Student: What is the starting design, and how does it sit on its target?
The target, an anti-sigma F factor antagonist from Oscillospiraceae: MEISVLIKNKTLIVSLTGELDHHSAKEVKDMVEEVIKNRGVKNLIFDFSKLSFMDSSGIGVVIGRYKLITAMGGNVAIVSCSRNIDRLLKMSGITKLIATYDSLKGALKTIQEEIS
The starting minibinder: SYLDNPNEPAVYVKMVRRGKRYRFTFEANPAAPRSAFVMLIRAVLGRTPLSKEEQERIIREALAQ

A model of the two together, with the target as the first chain:
Amino acid sequence: MEISVLIKNKTLIVSLTGELDHHSAKEVKDMVEEVIKNRGVKNLIFDFSKLSFMDSSGIGVVIGRYKLITAMGGNVAIVSCSRNIDRLLKMSGITKLIATYDSLKGALKTIQEEIS
Amino acid sequence: SYLDNPNEPAVYVKMVRRGKRYRFTFEANPAAPRSAFVMLIRAVLGRTPLSKEEQERIIREALAQ
């Protein structure tokens, strides 16, 4: 499991490599939540472009962080480039709540334009 | 790269976990406040099983680069 965290212009970008499942979900949840609680974060992007697998535990991480960010008045976006992840996001109902993008550049452009 | 624009503050932490071993990469561009860099490093390290002594050593090394 690899976790990368970037803060740019009050946007937190969380990039995951490997699997977001019952073994890793708590670690990702706790780390992301801790970073959000520190000052300077308003918006969140989950970058799943290198994610190979996600299950219901991962869906819970996404929804929980979505609720946290939106309660703070921020926006959430997801970057996904794989058919399997896209299908899971749609079947879980996440795409009804959270916009998805095929690139980090596109997600950043849209999420930052909504702020300004 | 997101760190190449000196006019936009950016702070980055990467953590790779292999069993009990951790490998970290810490980067900030010159526009980023030092306090924002330290805060992100501490937030990431604080969610690991590393001792406080190990965490403070890692922070010192990151700030010396």

Tutor: Every structure and effect here is predicted, and none is measured. The binder's first strand pairs with the target's, its Val11, Val13, Met15 and Arg17 making backbone hydrogen bonds to target Ile7, Val5, Ile3 and Met1. The binder's helix lays Leu40, Ala43, Val44 and Arg47 against that target strand and the neighbouring helix. Each step starts from the parent, the best design so far.

Student: What do A10W, K14E, V16I and R18Q do together?

Tutor: Predicted affinity decreases sharply, and no reliable pose remains. Binder Lys14 forms a salt bridge with target Glu2, which Val16 also touches. Glutamate at 14 would put like charges together, a plausible cause, though the substitutions are not separated.

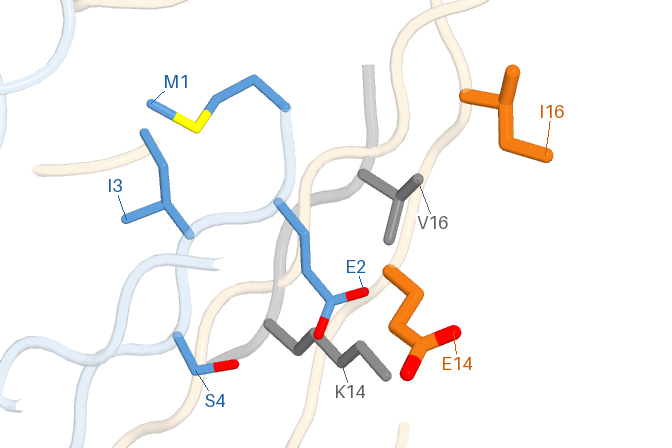
K14E and V16I, overlaid on the parent's pose near target Glu2 and Ser4, with old side chains gray, new ones orange and target residues blue. Each close-up shows one of several predicted models, with close polar atoms joined by dashes; the description keeps to bonds found in a majority of the models.

Student: And A43Q, in the helix?

Tutor: The design is far less likely to bind, by the model, and has no settled placement. Binder Ala43 rests against target Glu34 and Val35, where there is probably little room beyond a methyl group.

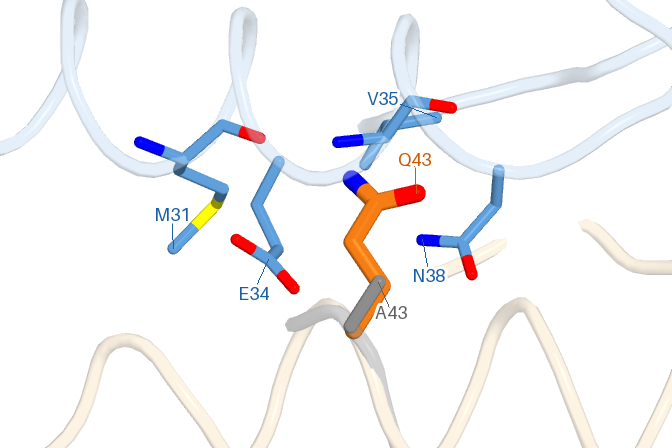
A43Q, overlaid on the parent's pose beside target Glu34 and Val35.

Student: What about R47Q?

Tutor: Predicted affinity increases, and this becomes the parent. Binder Arg47 forms a salt bridge with target Asp30 but also lies near the positive Lys26. Glutamine gives up the bridge and a contact with Glu34 while still touching Asp30 and Met31. Relief of the repulsion may outweigh those losses.

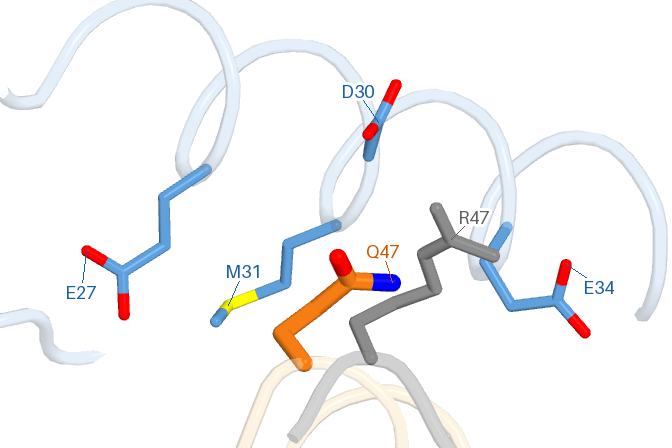
R47Q beside target Glu27, Asp30, Met31 and Glu34.

Student: How do Y12A, V13L, M15W and R17Y fare?

Tutor: They are predicted to be very harmful, leaving no dependable pose. All lie on the binder's pairing strand. Alanine cannot reproduce Tyr12's contacts with target Ser4 and Leu6, and tyrosine cannot replace Arg17's salt bridge to Glu27. Larger residues at 13 and 15 might also crowd the pairing.

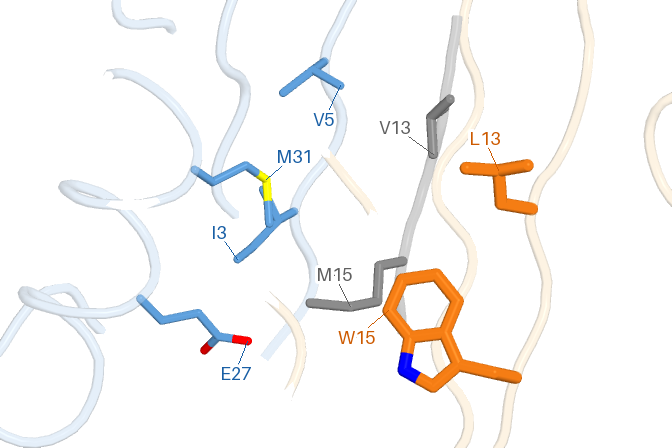
M15W and V13L, overlaid on the parent's pose near target Ile3, Val5 and Met31.

Student: What does R34E do?

Tutor: Predicted affinity decreases. Neither side chain at binder position 34 makes lasting contact with the target. Binder Tyr2 loses touch with target Lys8 and Leu108, but the contacts do not show why.

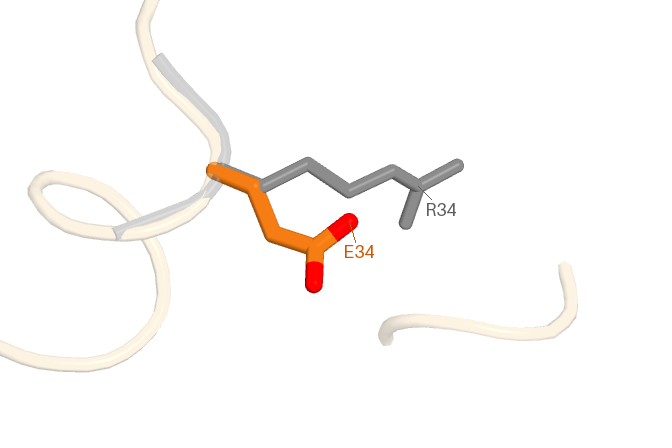
R34E, with no target residue close enough to draw.

Student: And L3F, E8P, R17Q and A36V?

Tutor: By the model, binding is much less likely. Proline removes binder Glu8's salt bridge to target Lys8 and its hydrogen bond to Asn9. Gln17 keeps the backbone bond to target Met1 but loses the bridge to Glu27. Val36 reaches target Ile7, while Phe3 finds no regular partner. The lost charge pairs are plausible contributors.

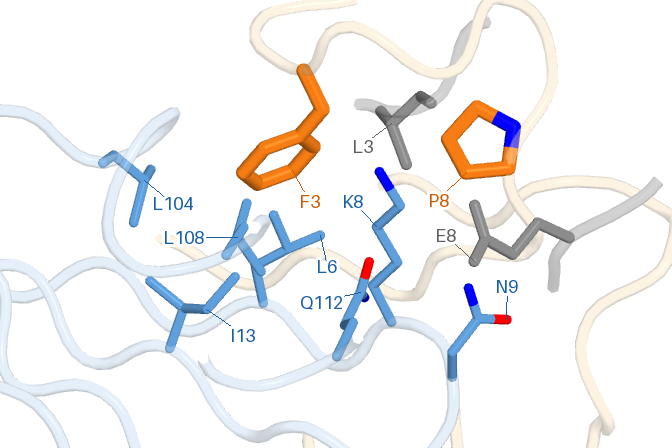
E8P and L3F near target Leu6, Lys8 and Asn9.

Student: What happens with Q47Y?

Tutor: There is a large decrease in predicted affinity. Tyrosine keeps the contacts with target Asp30 and Met31, adds Glu34, and hydrogen-bonds to Asp30's backbone. However, binder Val11 stops packing against target Ile7, so the ring may shift the fit. Added contacts need not make a better design.

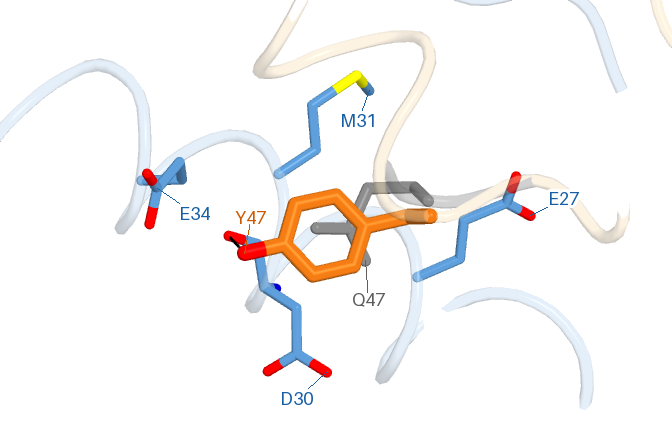
Q47Y beside target Asp30, Met31 and Glu34.

Student: And L40M?

Tutor: It is predicted to be very harmful, with the pose left uncertain. Binder Leu40 nestles among target Val5, Ile7 and Val35. Methionine is also hydrophobic, so leucine's branched shape probably matters.

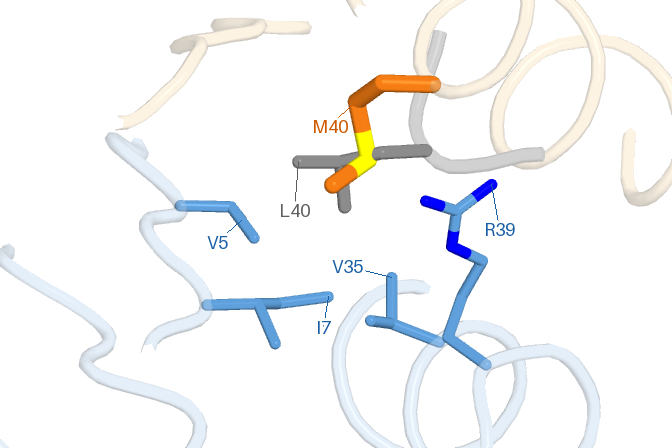
L40M near target Val5, Ile7 and Val35.

Student: What of A10W, V16R, A36Q and L40E?

Tutor: Predicted affinity decreases. Binder Glu40 touches only Ile7 of leucine's three target partners, and Gln36 has no consistent contact. Trp10 gains packing against target Leu6 and Lys8, and Arg16 forms a salt bridge with Glu2. Those gains may partly offset a charge on a hydrophobic patch.

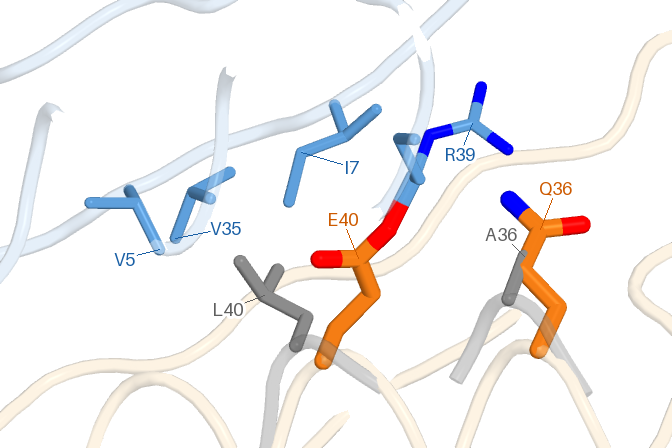
L40E and A36Q near target Val5, Ile7, Val35 and Arg39.

Student: How about Y2W, V11L, R17W and Q47L?

Tutor: The design is far less likely to bind, by the model, and no clear pose emerges. In the parent, Tyr2 lies against target Leu6, Lys8, Leu104 and Leu108, and Val11 against Ile7. Larger replacements may not fit, but polar residues at binder positions 17 and 47 also go, so the cause is unresolved.

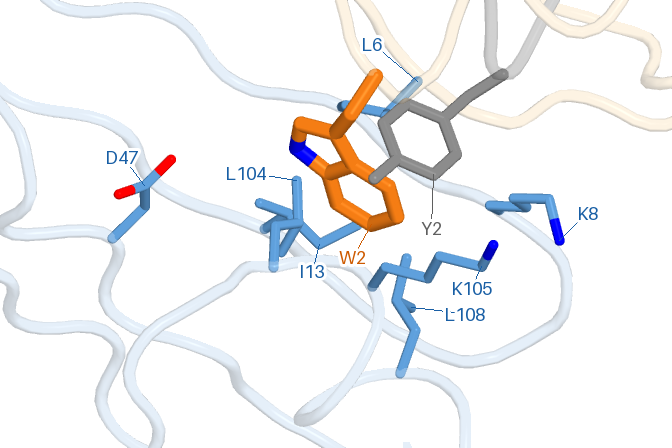
Y2W, overlaid on the parent's pose near target Leu6, Lys8, Leu104 and Leu108.

Student: What does K14Y do?

Tutor: Predicted affinity decreases steeply, and the placement becomes unreliable. Binder Lys14 lies along target Glu2 and Ser4, pairing its charge with Glu2. Tyrosine offers neither that charge nor that flexibility, which probably explains the loss.

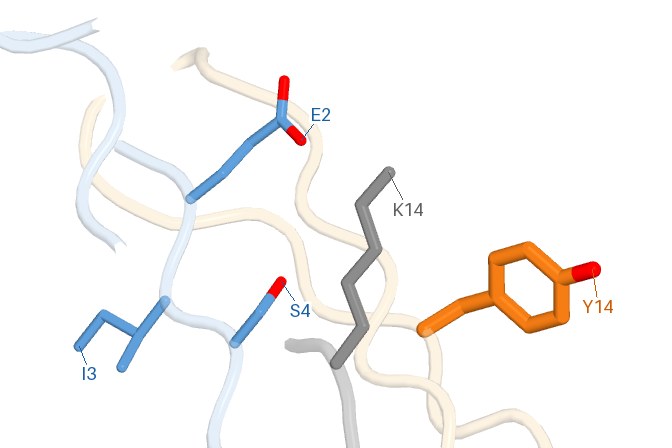
K14Y, overlaid on the parent's pose beside target Glu2 and Ser4.

Student: And E8W?

Tutor: The prediction is severe harm, without a trustworthy pose. Binder Glu8 engages target Lys8 and Asn9, polar partners that a bulky, neutral ring seems poorly suited to.

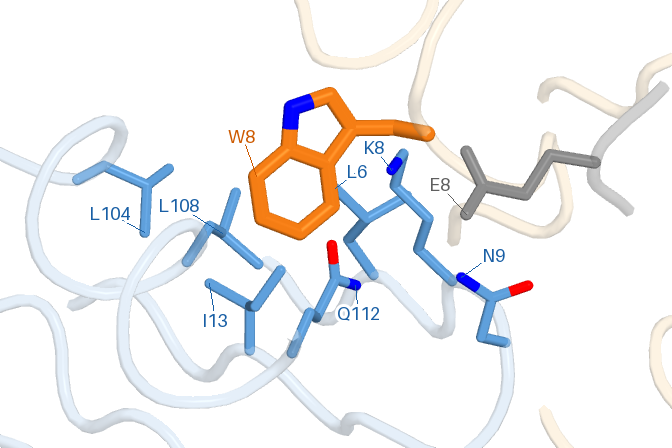
E8W, overlaid on the parent's pose near target Lys8 and Asn9.

Student: What about M15D?

Tutor: Binding becomes much less likely, by the model, and no pose is convincing. Binder Met15 bonds to target Ile3 through its backbone, which aspartate could do in principle. But aspartate favors strands poorly and would bring a charge near the hydrophobic Ile3 and Met31, perhaps unsettling the pairing.

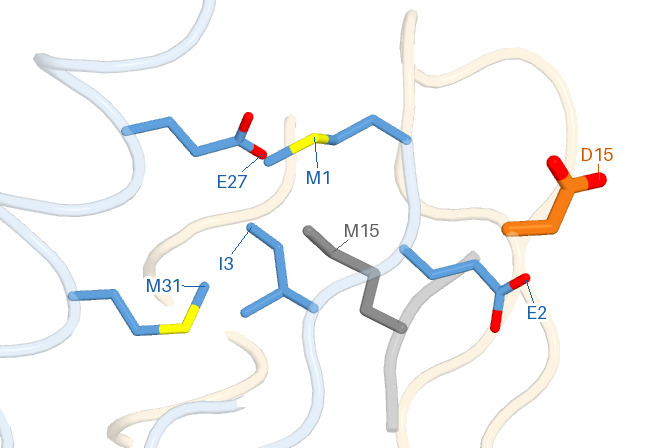
M15D, overlaid on the parent's pose near target Ile3, Glu27 and Met31.

Student: And V13T, K14I, R17Q and L40F?

Tutor: Predicted affinity decreases greatly, with the pose in doubt. The binder loses the charges that pair with target Glu2 and Glu27, gains a hydroxyl near Val5, and puts a ring where Leu40 fits. Any of these could contribute.

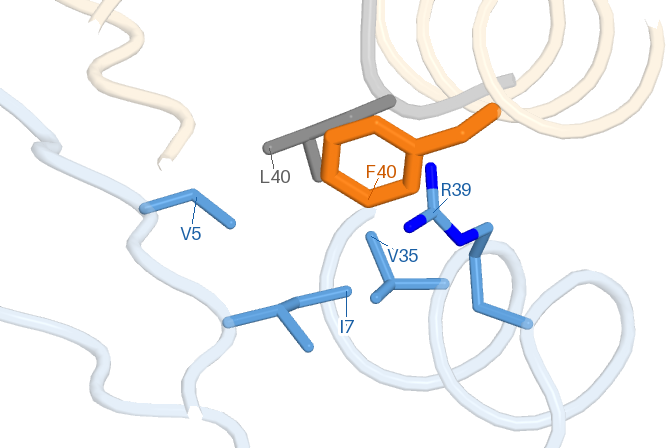
L40F near target Val5, Ile7 and Val35.

Student: How does L40R fare?

Tutor: It is predicted to be very harmful, and the binder finds no definite position. A long, charged side chain is presumably a poor match for target Val5, Ile7 and Val35.

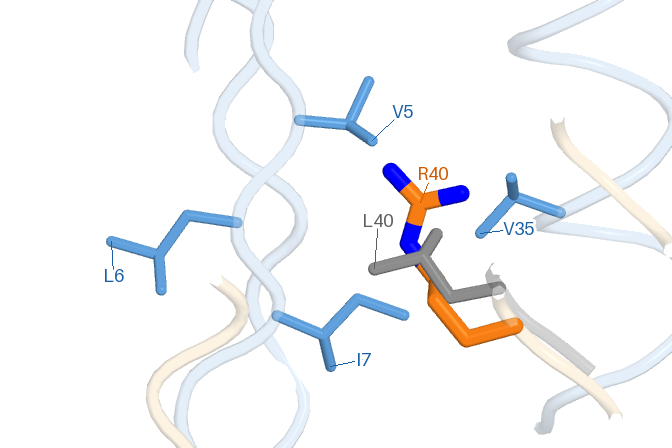
L40R, overlaid on the parent's pose near target Val5, Ile7 and Val35.

Student: What does E8P do alone?

Tutor: Predicted affinity decreases sharply, leaving no credible pose. Proline lacks the carboxylate that meets target Lys8, and it constrains the binder's loop. The earlier combination containing it retains a pose, a difference the contacts do not explain.

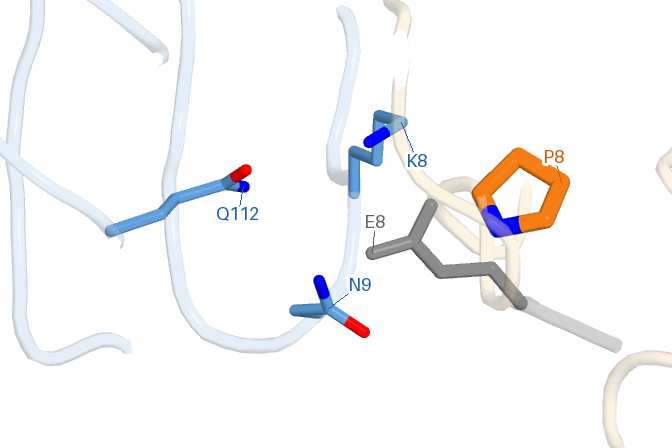
E8P, overlaid on the parent's pose near target Lys8 and Asn9.

Student: And E8D?

Tutor: It is predicted to be harmless, about level with the parent, which stays. Aspartate loses the contacts with target Asn9 but keeps the salt bridge to Lys8. Set beside tryptophan and proline, this suggests that negative charge is what matters here.

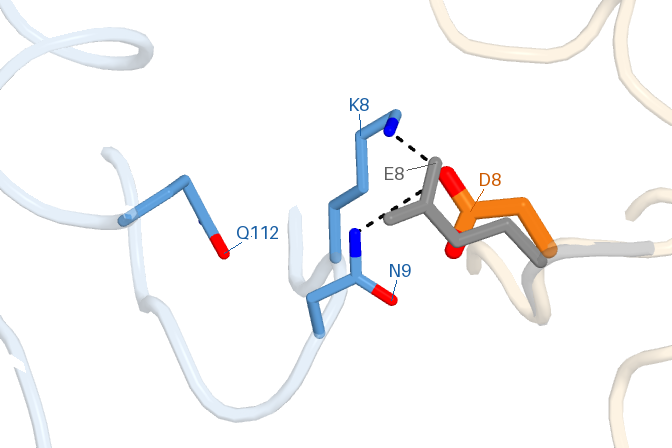
E8D beside target Lys8 and Asn9.

Student: What do F26L, N29T, R34E and A36E do?

Tutor: Predicted affinity increases, and all are carried forward. Binder Ala36 only grazes target Arg39, whereas Glu36 packs against Ile7. Binder Ala10 also gains a contact with target Lys8, as Tyr2 loses its packing there. Binder positions 26, 29 and 34 stay without persistent target contacts. No single substitution can take the credit, and R34E alone is predicted to be harmful, so context appears to matter.

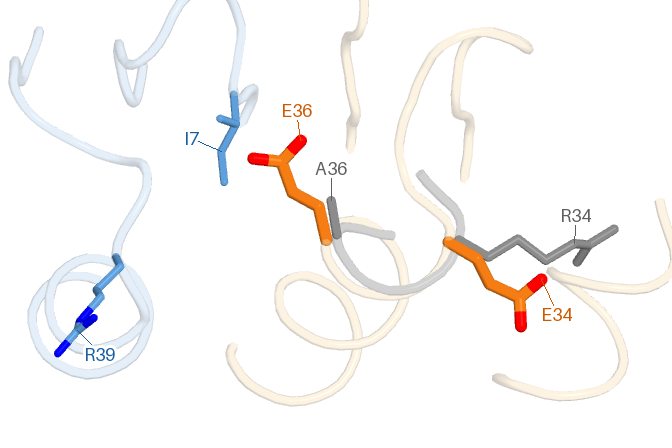
A36E and R34E, with target Ile7 and Arg39.

Student: Which design is best overall?

Tutor: This one, carrying R47Q, F26L, N29T, R34E and A36E. It has a confidently modelled interface and is far more likely to bind than the start, by the model.
Its sequence: SYLDNPNEPAVYVKMVRRGKRYRFTLEATPAAPESEFVMLIRAVLGQTPLSKEEQERIIREALAQ

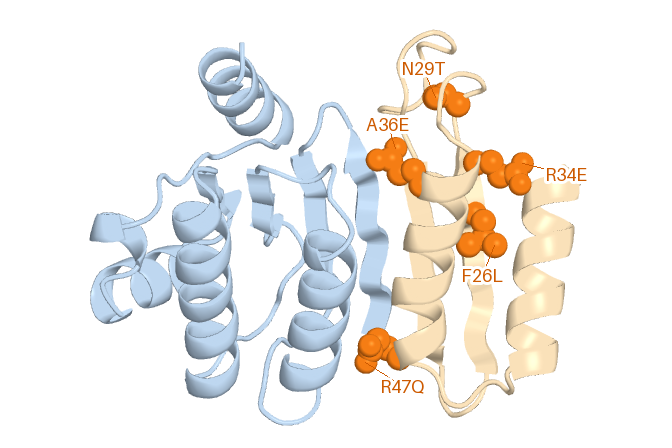
The final complex, target pale blue and binder pale orange, with side chains that differ from the start as orange spheres.

Student: So what does this target want from a binder?

Tutor: The predictions favor a strand, binder residues 11 to 17, paired with the target's first strand. Along and beside it, they favor an acidic residue at 8 facing target Lys8, lysine at 14 facing Glu2, and methionine over aspartate at 15. Binder Tyr2 and Tyr12 cover target Leu6, though neither is substituted alone.

On the binder's helix, they favor leucine at 40 against target Val5, Ile7 and Val35, a small residue at 43, and glutamine at 47 near Met31. They argue against removing the charge at 8 or 14, replacing Leu40 even with methionine, enlarging Ala43, or putting an aromatic ring at 47.